Biochemist: A tryptophan sits among the strands of this site on a DUF995 domain-containing protein, facing a 63-residue minibinder.

The target: MLIRTLILLALLAAPAPAQPPMSAEAFDAYTRGKTLFYGFDGQPYGVEQYLDGRRVIWSFLDSDCRHGVWYEEAGQICFLYEHRSDPQCWSYFISDGRLTARFENRTDATEIYESEEIGEKMQCFTPEAGS

The starting binder: QSEYEEALKALEELAEKNEEARQHLSVFRRYMRRKKKKGDNNEAAALKFLKRLMRMFFAMQQQ

This is the structural model for those sequences.
């Protein structure tokens, strides 16, 4: 007769292992040449433009832009902006074809995620008296 | 003063002296403009989002 009851018990296998953070190579391949919008807690948070040479431009969509670079350290993607003295490090993951990131591997509401364009354009204000 | 008004004032005072606080205040103000456009007056939701933004800000300051 059938042995189906033993198969059902086998389906209680352990949960899938935690996904490792993205490597520098995978992050570069995904981001280079793109402008990505990020959300936080269901709301628009900011936008980052990814350039060649691991260069970045970040804006909180406040008409100010911050230029910097990114690099990998200790399994995280770290951003160092021109107006800061210390890096900001995030663990990046891809889920359903979109990025998510947790700040410093924190387990509480410190997560940002790649979001749909919010209809606002990234705009960098230049305070110089340029004509 | 409500808890919302106290929290907002705290972030506004931080923003006078801290560029990152100013940046997070701008995120909150953009959220409030969108909320007002929708006719959404839910102050409890605004307070919740403000607290989460401030948690993010303080986490970034601990680096």
């Amino acid at each position: 007769m059938l042995i189906r009851t033993l198969i059902l018990l086998a389906l209680l296998a352990a949960p899938a292992p935690a996904q490792p953070p993205m490597s520098a190579e995978a992050f570069d391949a995904y981001t280079r040449g793109k402008t990505l919008f990020y959300g936080f807690d269901g709301q628009p948070y900011g936008v980052e433009q990814y350039l060649d040479g691991r260069r970045v431009i970040w804006s909180f969509l406040d008409s100010d832009c911050r230029h910097g670079v990114w690099y990998e350290e200790a399994g995280q993607i770290c951003f160092l902006y021109e107006h800061r003295s210390d890096p900001q490090c995030w663990s990046y993951f891809i889920s359903d074809g979109r990025l998510t990131a947790r700040f410093e591997n924190r387990t509480d509401a410190t997560e940002i995620y790649e979001s749909e364009e919010i209809g606002e354009k990234m705009q960098c204000f230049t305070p110089e008296a340029g004509s | 003063q409500s808890e919302y008004e106290e929290a907002l004032k705290a972030l506004e005072e931080l923003a006078e002296k801290n560029e990152e606080a100013r940046q997070h205040l701008s995120v909150f103000r953009r959220y409030m403009r969108r909320k007002k456009k929708k006719g959404d007056n839910n102050e409890a939701a605004a307070l919740k989002f403000l607290k989460r933004l401030m948690r993010m800000f303080f986490a970034m300051q601990q680096q």

Structural biologist: All structures and binding effects here come from predictions of the complex, not from measurements.

Biochemist: In binder helix 3, Met60 rests on target Phe103. Does M60L make a weaker binder?

Structural biologist: Not weaker, just about equivalent in the prediction, so the starting sequence remains the working design. Leucine touches target Trp90 and Phe103, suggesting either greasy side chain suits these rings.

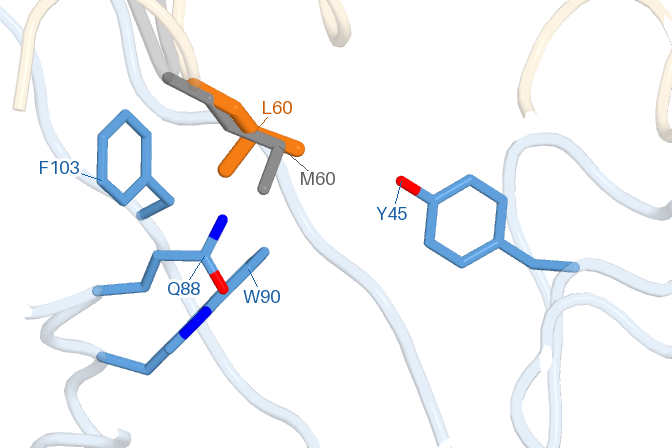
M60L, with the old side chain gray, the new one orange, and target Tyr45, Gln88, Trp90 and Phe103 blue. Dashes in these pictures mark polar contacts in a single prediction; the text counts only contacts that most of the models share.

Biochemist: Binder Leu53 lies against target Phe40 and Tyr45. Does L53N sacrifice binding strength?

Structural biologist: Yes, a great deal of predicted strength. The binder can no longer be placed reliably, probably because a polar amide is costly to bury against aromatic rings.

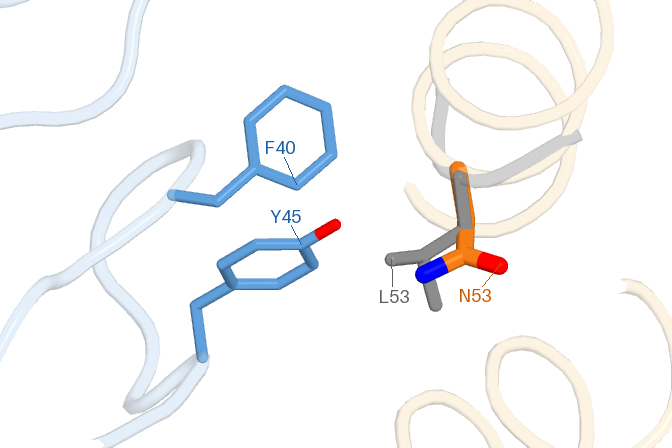
L53N beside target Phe40 and Tyr45.

Biochemist: In binder helix 2, Arg30 touches target Leu61 and hydrogen-bonds to the target backbone at Pro44 and Phe60. Which way, if any, does R30L move binding?

Structural biologist: Downward, as modelled. Leucine still meets Leu61 but cannot supply those hydrogen bonds, which likely explains the loss.

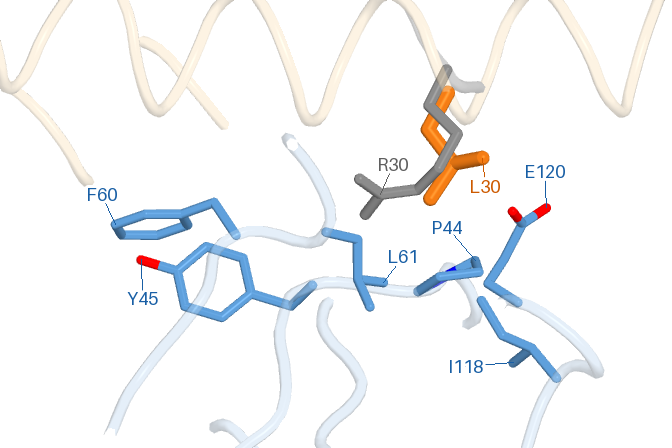
R30L among target Pro44, Tyr45, Phe60 and Leu61.

Biochemist: Binder Glu20, also in helix 2, forms a salt bridge with target Arg84. Is the E20D variant weaker?

Structural biologist: It is predicted to be about equivalent, so glutamate stays. The shorter acid makes the same bridge.

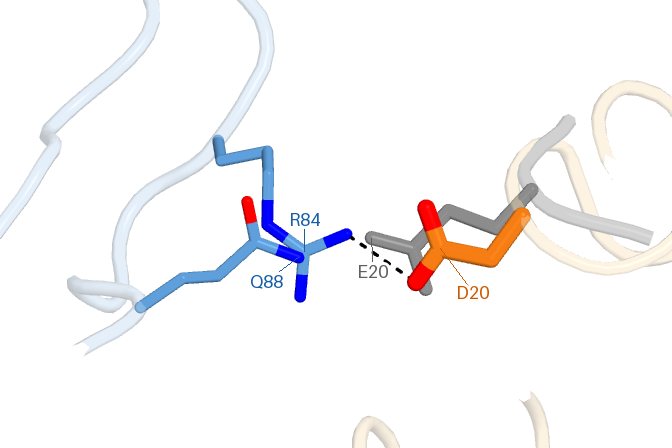
E20D beside target Arg84 and Gln88.

Biochemist: The binder's terminal Gln63 leans on target Phe103. Does Q63D cost any strength?

Structural biologist: Yes, computed strength falls. Aspartate finds no lasting partner, perhaps being too short and too charged to lie against that ring.

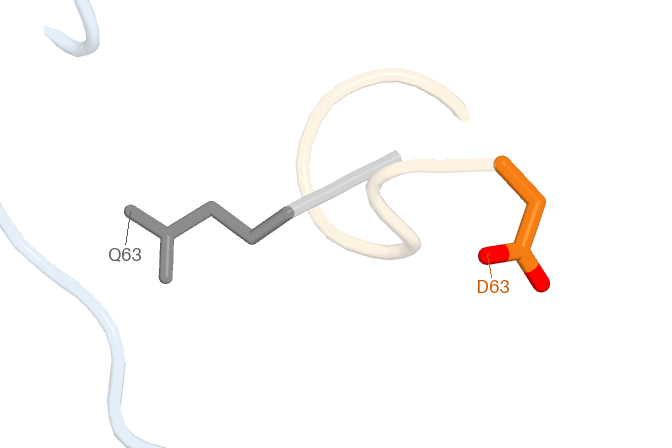
Q63D, with the old binder overlaid on the new pose.

Biochemist: Where does binding go with E20K, which reverses the charge paired with target Arg84?

Structural biologist: Sharply downward, by prediction. Lysine bridges to target Asp86 and hydrogen-bonds to target Gln88, but repulsion from Arg84 seems to outweigh both. Binder Phe49 also leaves target Phe40.

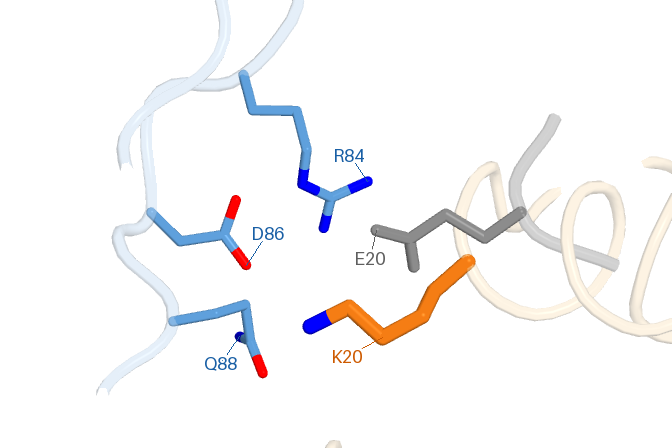
E20K with target Arg84, Asp86 and Gln88.

Biochemist: Does Q63F, replacing the glutamine on target Phe103, weaken the binder?

Structural biologist: Yes, a weaker binder is expected. The new ring makes no stable contact; a loose chain end may not hold it in place for stacking.

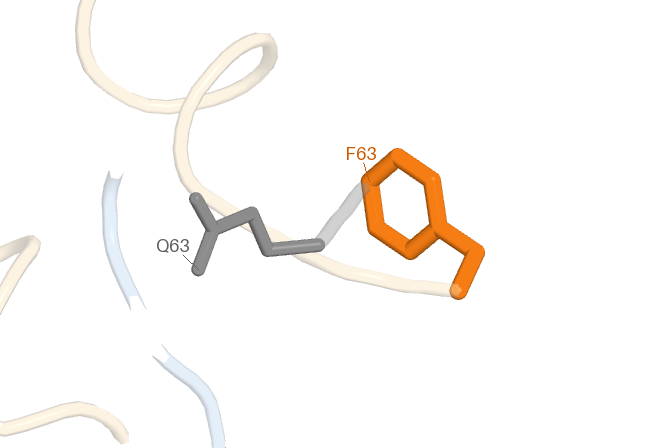
Q63F, with the old binder superimposed on the new pose.

Biochemist: In helix 3, binder Phe49 contacts target Phe40, Asp41 and Gln43. Does F49W sacrifice strength?

Structural biologist: Yes, modelled strength drops. Tryptophan keeps those partners and adds a hydrogen bond to the Asp41 backbone, so the contacts don't explain it.

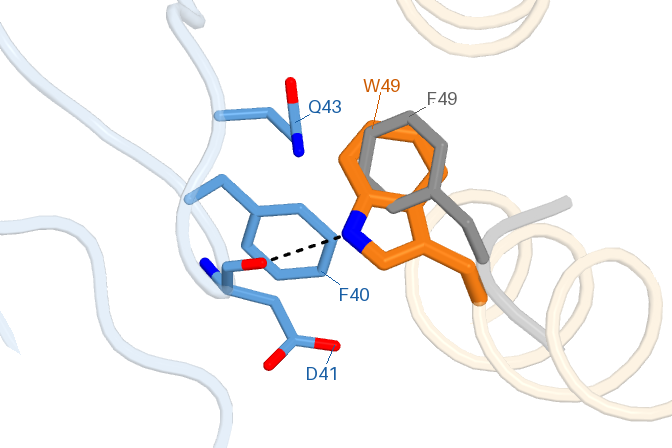
F49W against target Phe40, Asp41 and Gln43.

Biochemist: Binder Arg52, a turn along, touches target Phe40 and Ala109 and forms a salt bridge with target Asp41. In what direction does R52L move binding?

Structural biologist: Downward in the prediction, and the binder shifts, bringing leucine onto target Thr110. Binder Gln23 gains hydrogen bonds to target Asp62 and Asp64, and binder Tyr31 to Asp41, but binder His24 and Val27 lose target Tyr45. Removing a polar partner for Asp41 may unsettle the original fit.

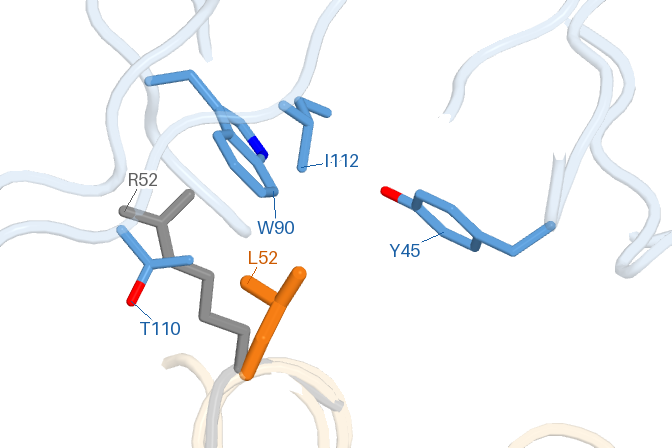
R52L, with the old binder overlaid on the new pose, near target Tyr45, Trp90, Thr110 and Ile112.

Biochemist: E20I swaps the acid facing target Arg84 for a hydrocarbon. Is that a weaker binder?

Structural biologist: No, roughly equivalent as computed, and the change isn't kept. Isoleucine rests against Arg84. Binder Ser26, Met56 and Gln63 pick up target Asp62, Phe103 and Cys89 respectively, while binder His24 leaves target Phe60. The gains may offset the missing bridge.

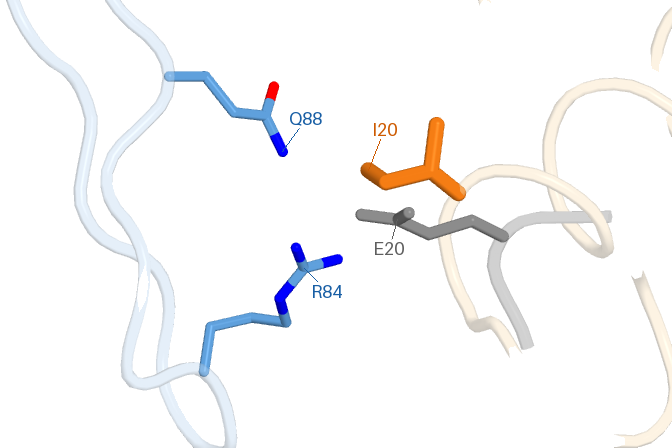
E20I beside target Arg84 and Gln88.

Biochemist: Binder Gln23, in helix 2, sits on target Phe60. Does Q23L give up strength?

Structural biologist: Yes, predicted strength declines. Leucine keeps Phe60 and reaches target Arg66, but this charged neighbourhood may prefer an amide.

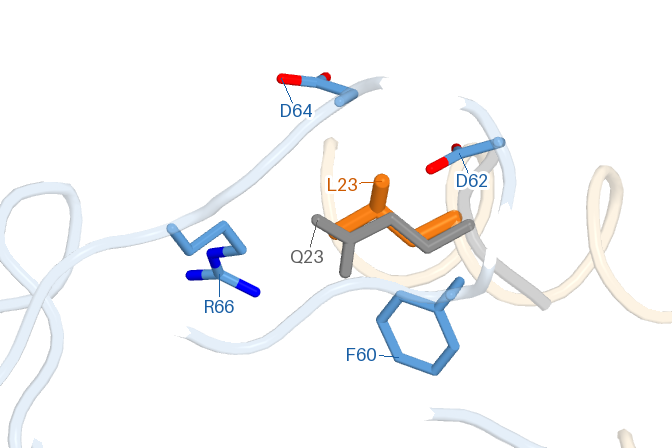
Q23L among target Phe60, Asp62, Asp64 and Arg66.

Biochemist: R52S replaces the arginine that meets target Phe40, Asp41 and Ala109. Which way does binding move?

Structural biologist: Upward, as predicted, and this variant becomes the working design. Serine touches Phe40 and hydrogen-bonds to Asp41, which now forms a salt bridge with binder Lys48. A small polar residue may satisfy the acid while making room for that lysine. The gain comes despite binder Val27 leaving target Tyr45 and binder Phe49 leaving Phe40.

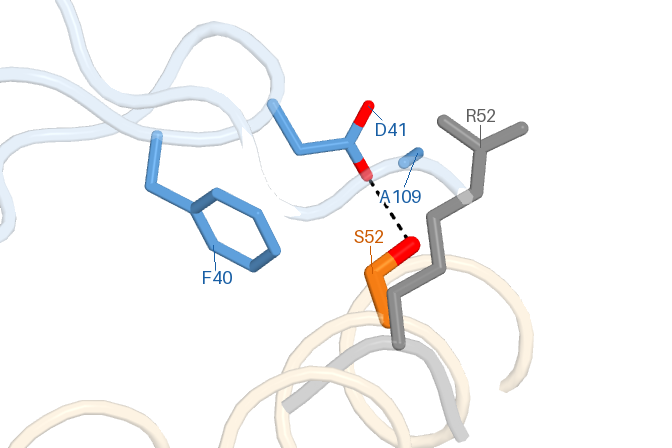
R52S with target Phe40, Asp41 and Ala109.

Biochemist: With that serine on target Phe40 and Asp41, does S52K weaken the binder?

Structural biologist: Yes, it is modelled as far weaker, although lysine bridges to Asp41. Binder Arg34 loses target Gln43 and Pro44, and binder Arg30 loses target Glu120, so the longer side chain may disturb the seating of helix 2.

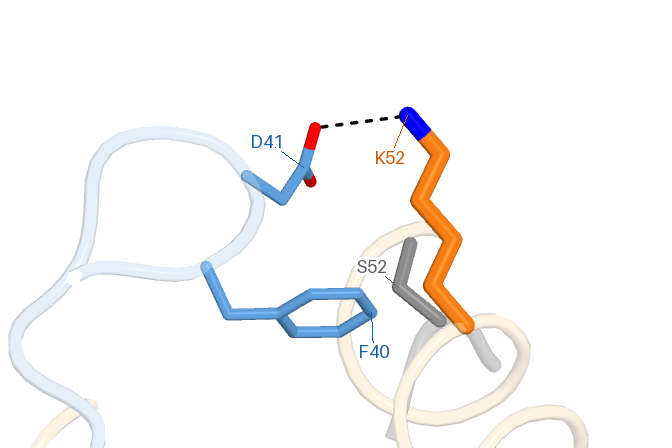
S52K beside target Phe40 and Asp41.

Biochemist: In the working design, Arg30 has that bridge to target Glu120 and hydrogen-bonds to target Leu61's backbone. Does R30E sacrifice strength?

Structural biologist: Yes, expected strength falls. Glutamate holds on to nothing in the target, plausibly because it cannot donate that hydrogen bond and would repel Glu120.

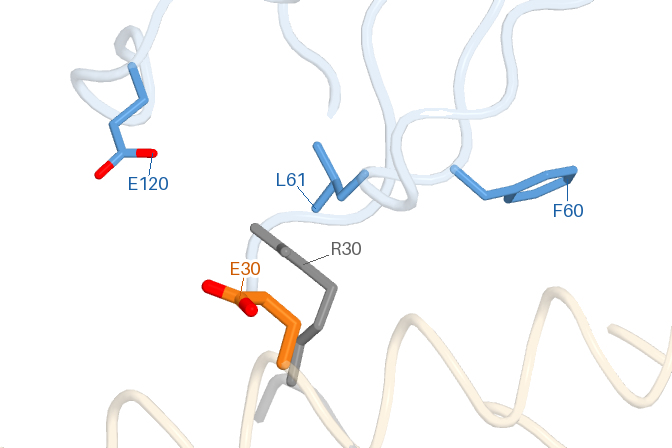
R30E near target Phe60, Leu61 and Glu120.

Biochemist: Next door, binder Tyr31 lies on target Gln43. Where does Y31L take binding?

Structural biologist: Steeply downward in the prediction. Leucine still touches Gln43, but binder Arg34 loses target Gln43 and Pro44, and binder Arg30 moves its backbone hydrogen bond from target Leu61 to Pro44. The broad ring may help position both arginines.

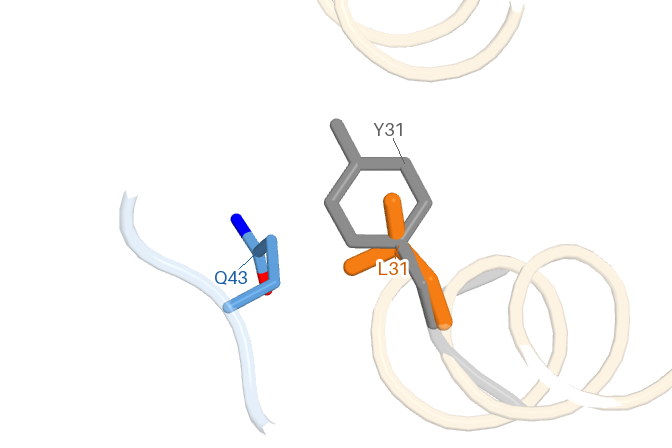
Y31L beside target Gln43.

Biochemist: Binder Glu20 now bridges to target Arg84 and hydrogen-bonds to target Gln88. Does E20D, alongside Ser52, make a weaker binder?

Structural biologist: Not weaker; predicted stronger, in fact, and the change is kept. Aspartate retains only the bridge. Binder Val27 regains target Tyr45 as binder Leu53 leaves it, binder Met56 reaches target Phe103, and binder Glu19 no longer crowds the like-charged target Asp64. The shorter acid may let the helices settle differently. Since it was neutral earlier, its benefit seems to depend on the background.

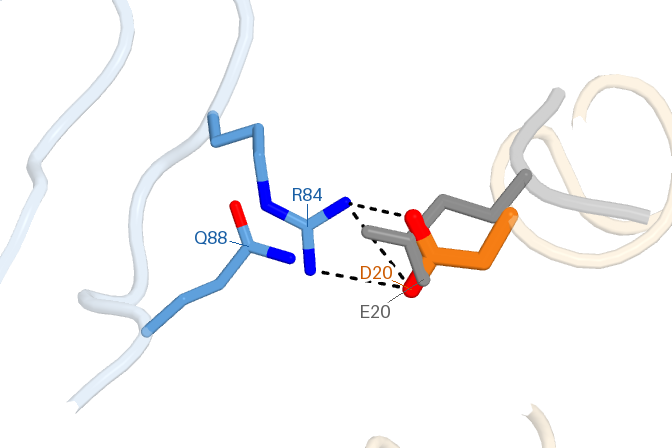
E20D in the Ser52 background, with target Arg84 and Gln88.

Biochemist: Which design comes out best overall?

Structural biologist: The one carrying R52S and E20D, with a confidently modelled interface and far better predicted binding than the start: QSEYEEALKALEELAEKNEDARQHLSVFRRYMRRKKKKGDNNEAAALKFLKSLMRMFFAMQQQ

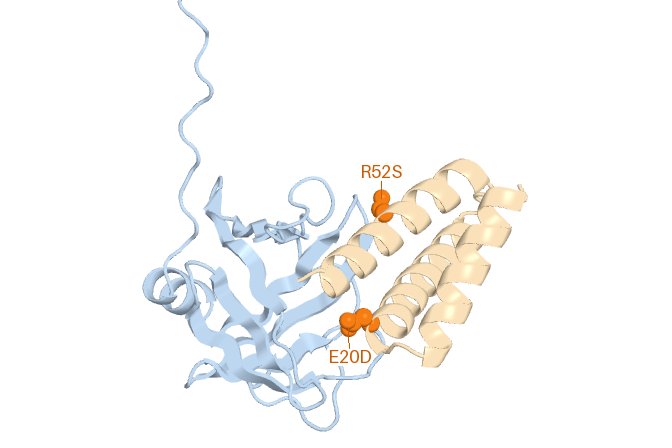
The final complex, with the target pale blue, the binder pale orange, and binder Asp20 and Ser52 as orange spheres.

Biochemist: So what does this target want from a binder?

Structural biologist: The predictions favor hydrophobic cover for the target's aromatic residues: binder Leu53 and Met56 on Phe40, Met56 also on Trp90, methionine or leucine at binder position 60 on Phe103, and binder Val27, with a hydrogen-bonding His24, on Tyr45 and Phe60.

Around that core, they favor a binder with a small polar serine at 52 and Lys48 facing target Asp41, Arg30 donating to the target backbone, Tyr31 and Phe49 against target Gln43, and glutamines at 23 and 63. Given Ser52, they prefer aspartate at 20, opposite target Arg84.

They most strongly disfavor lysine at binder position 20 or 52, asparagine at 53 and leucine at 31. Leucine at the polar positions 23, 30 and 52 also lowers predicted binding, as do an acid at 30 or 63, phenylalanine at 63 and tryptophan at 49.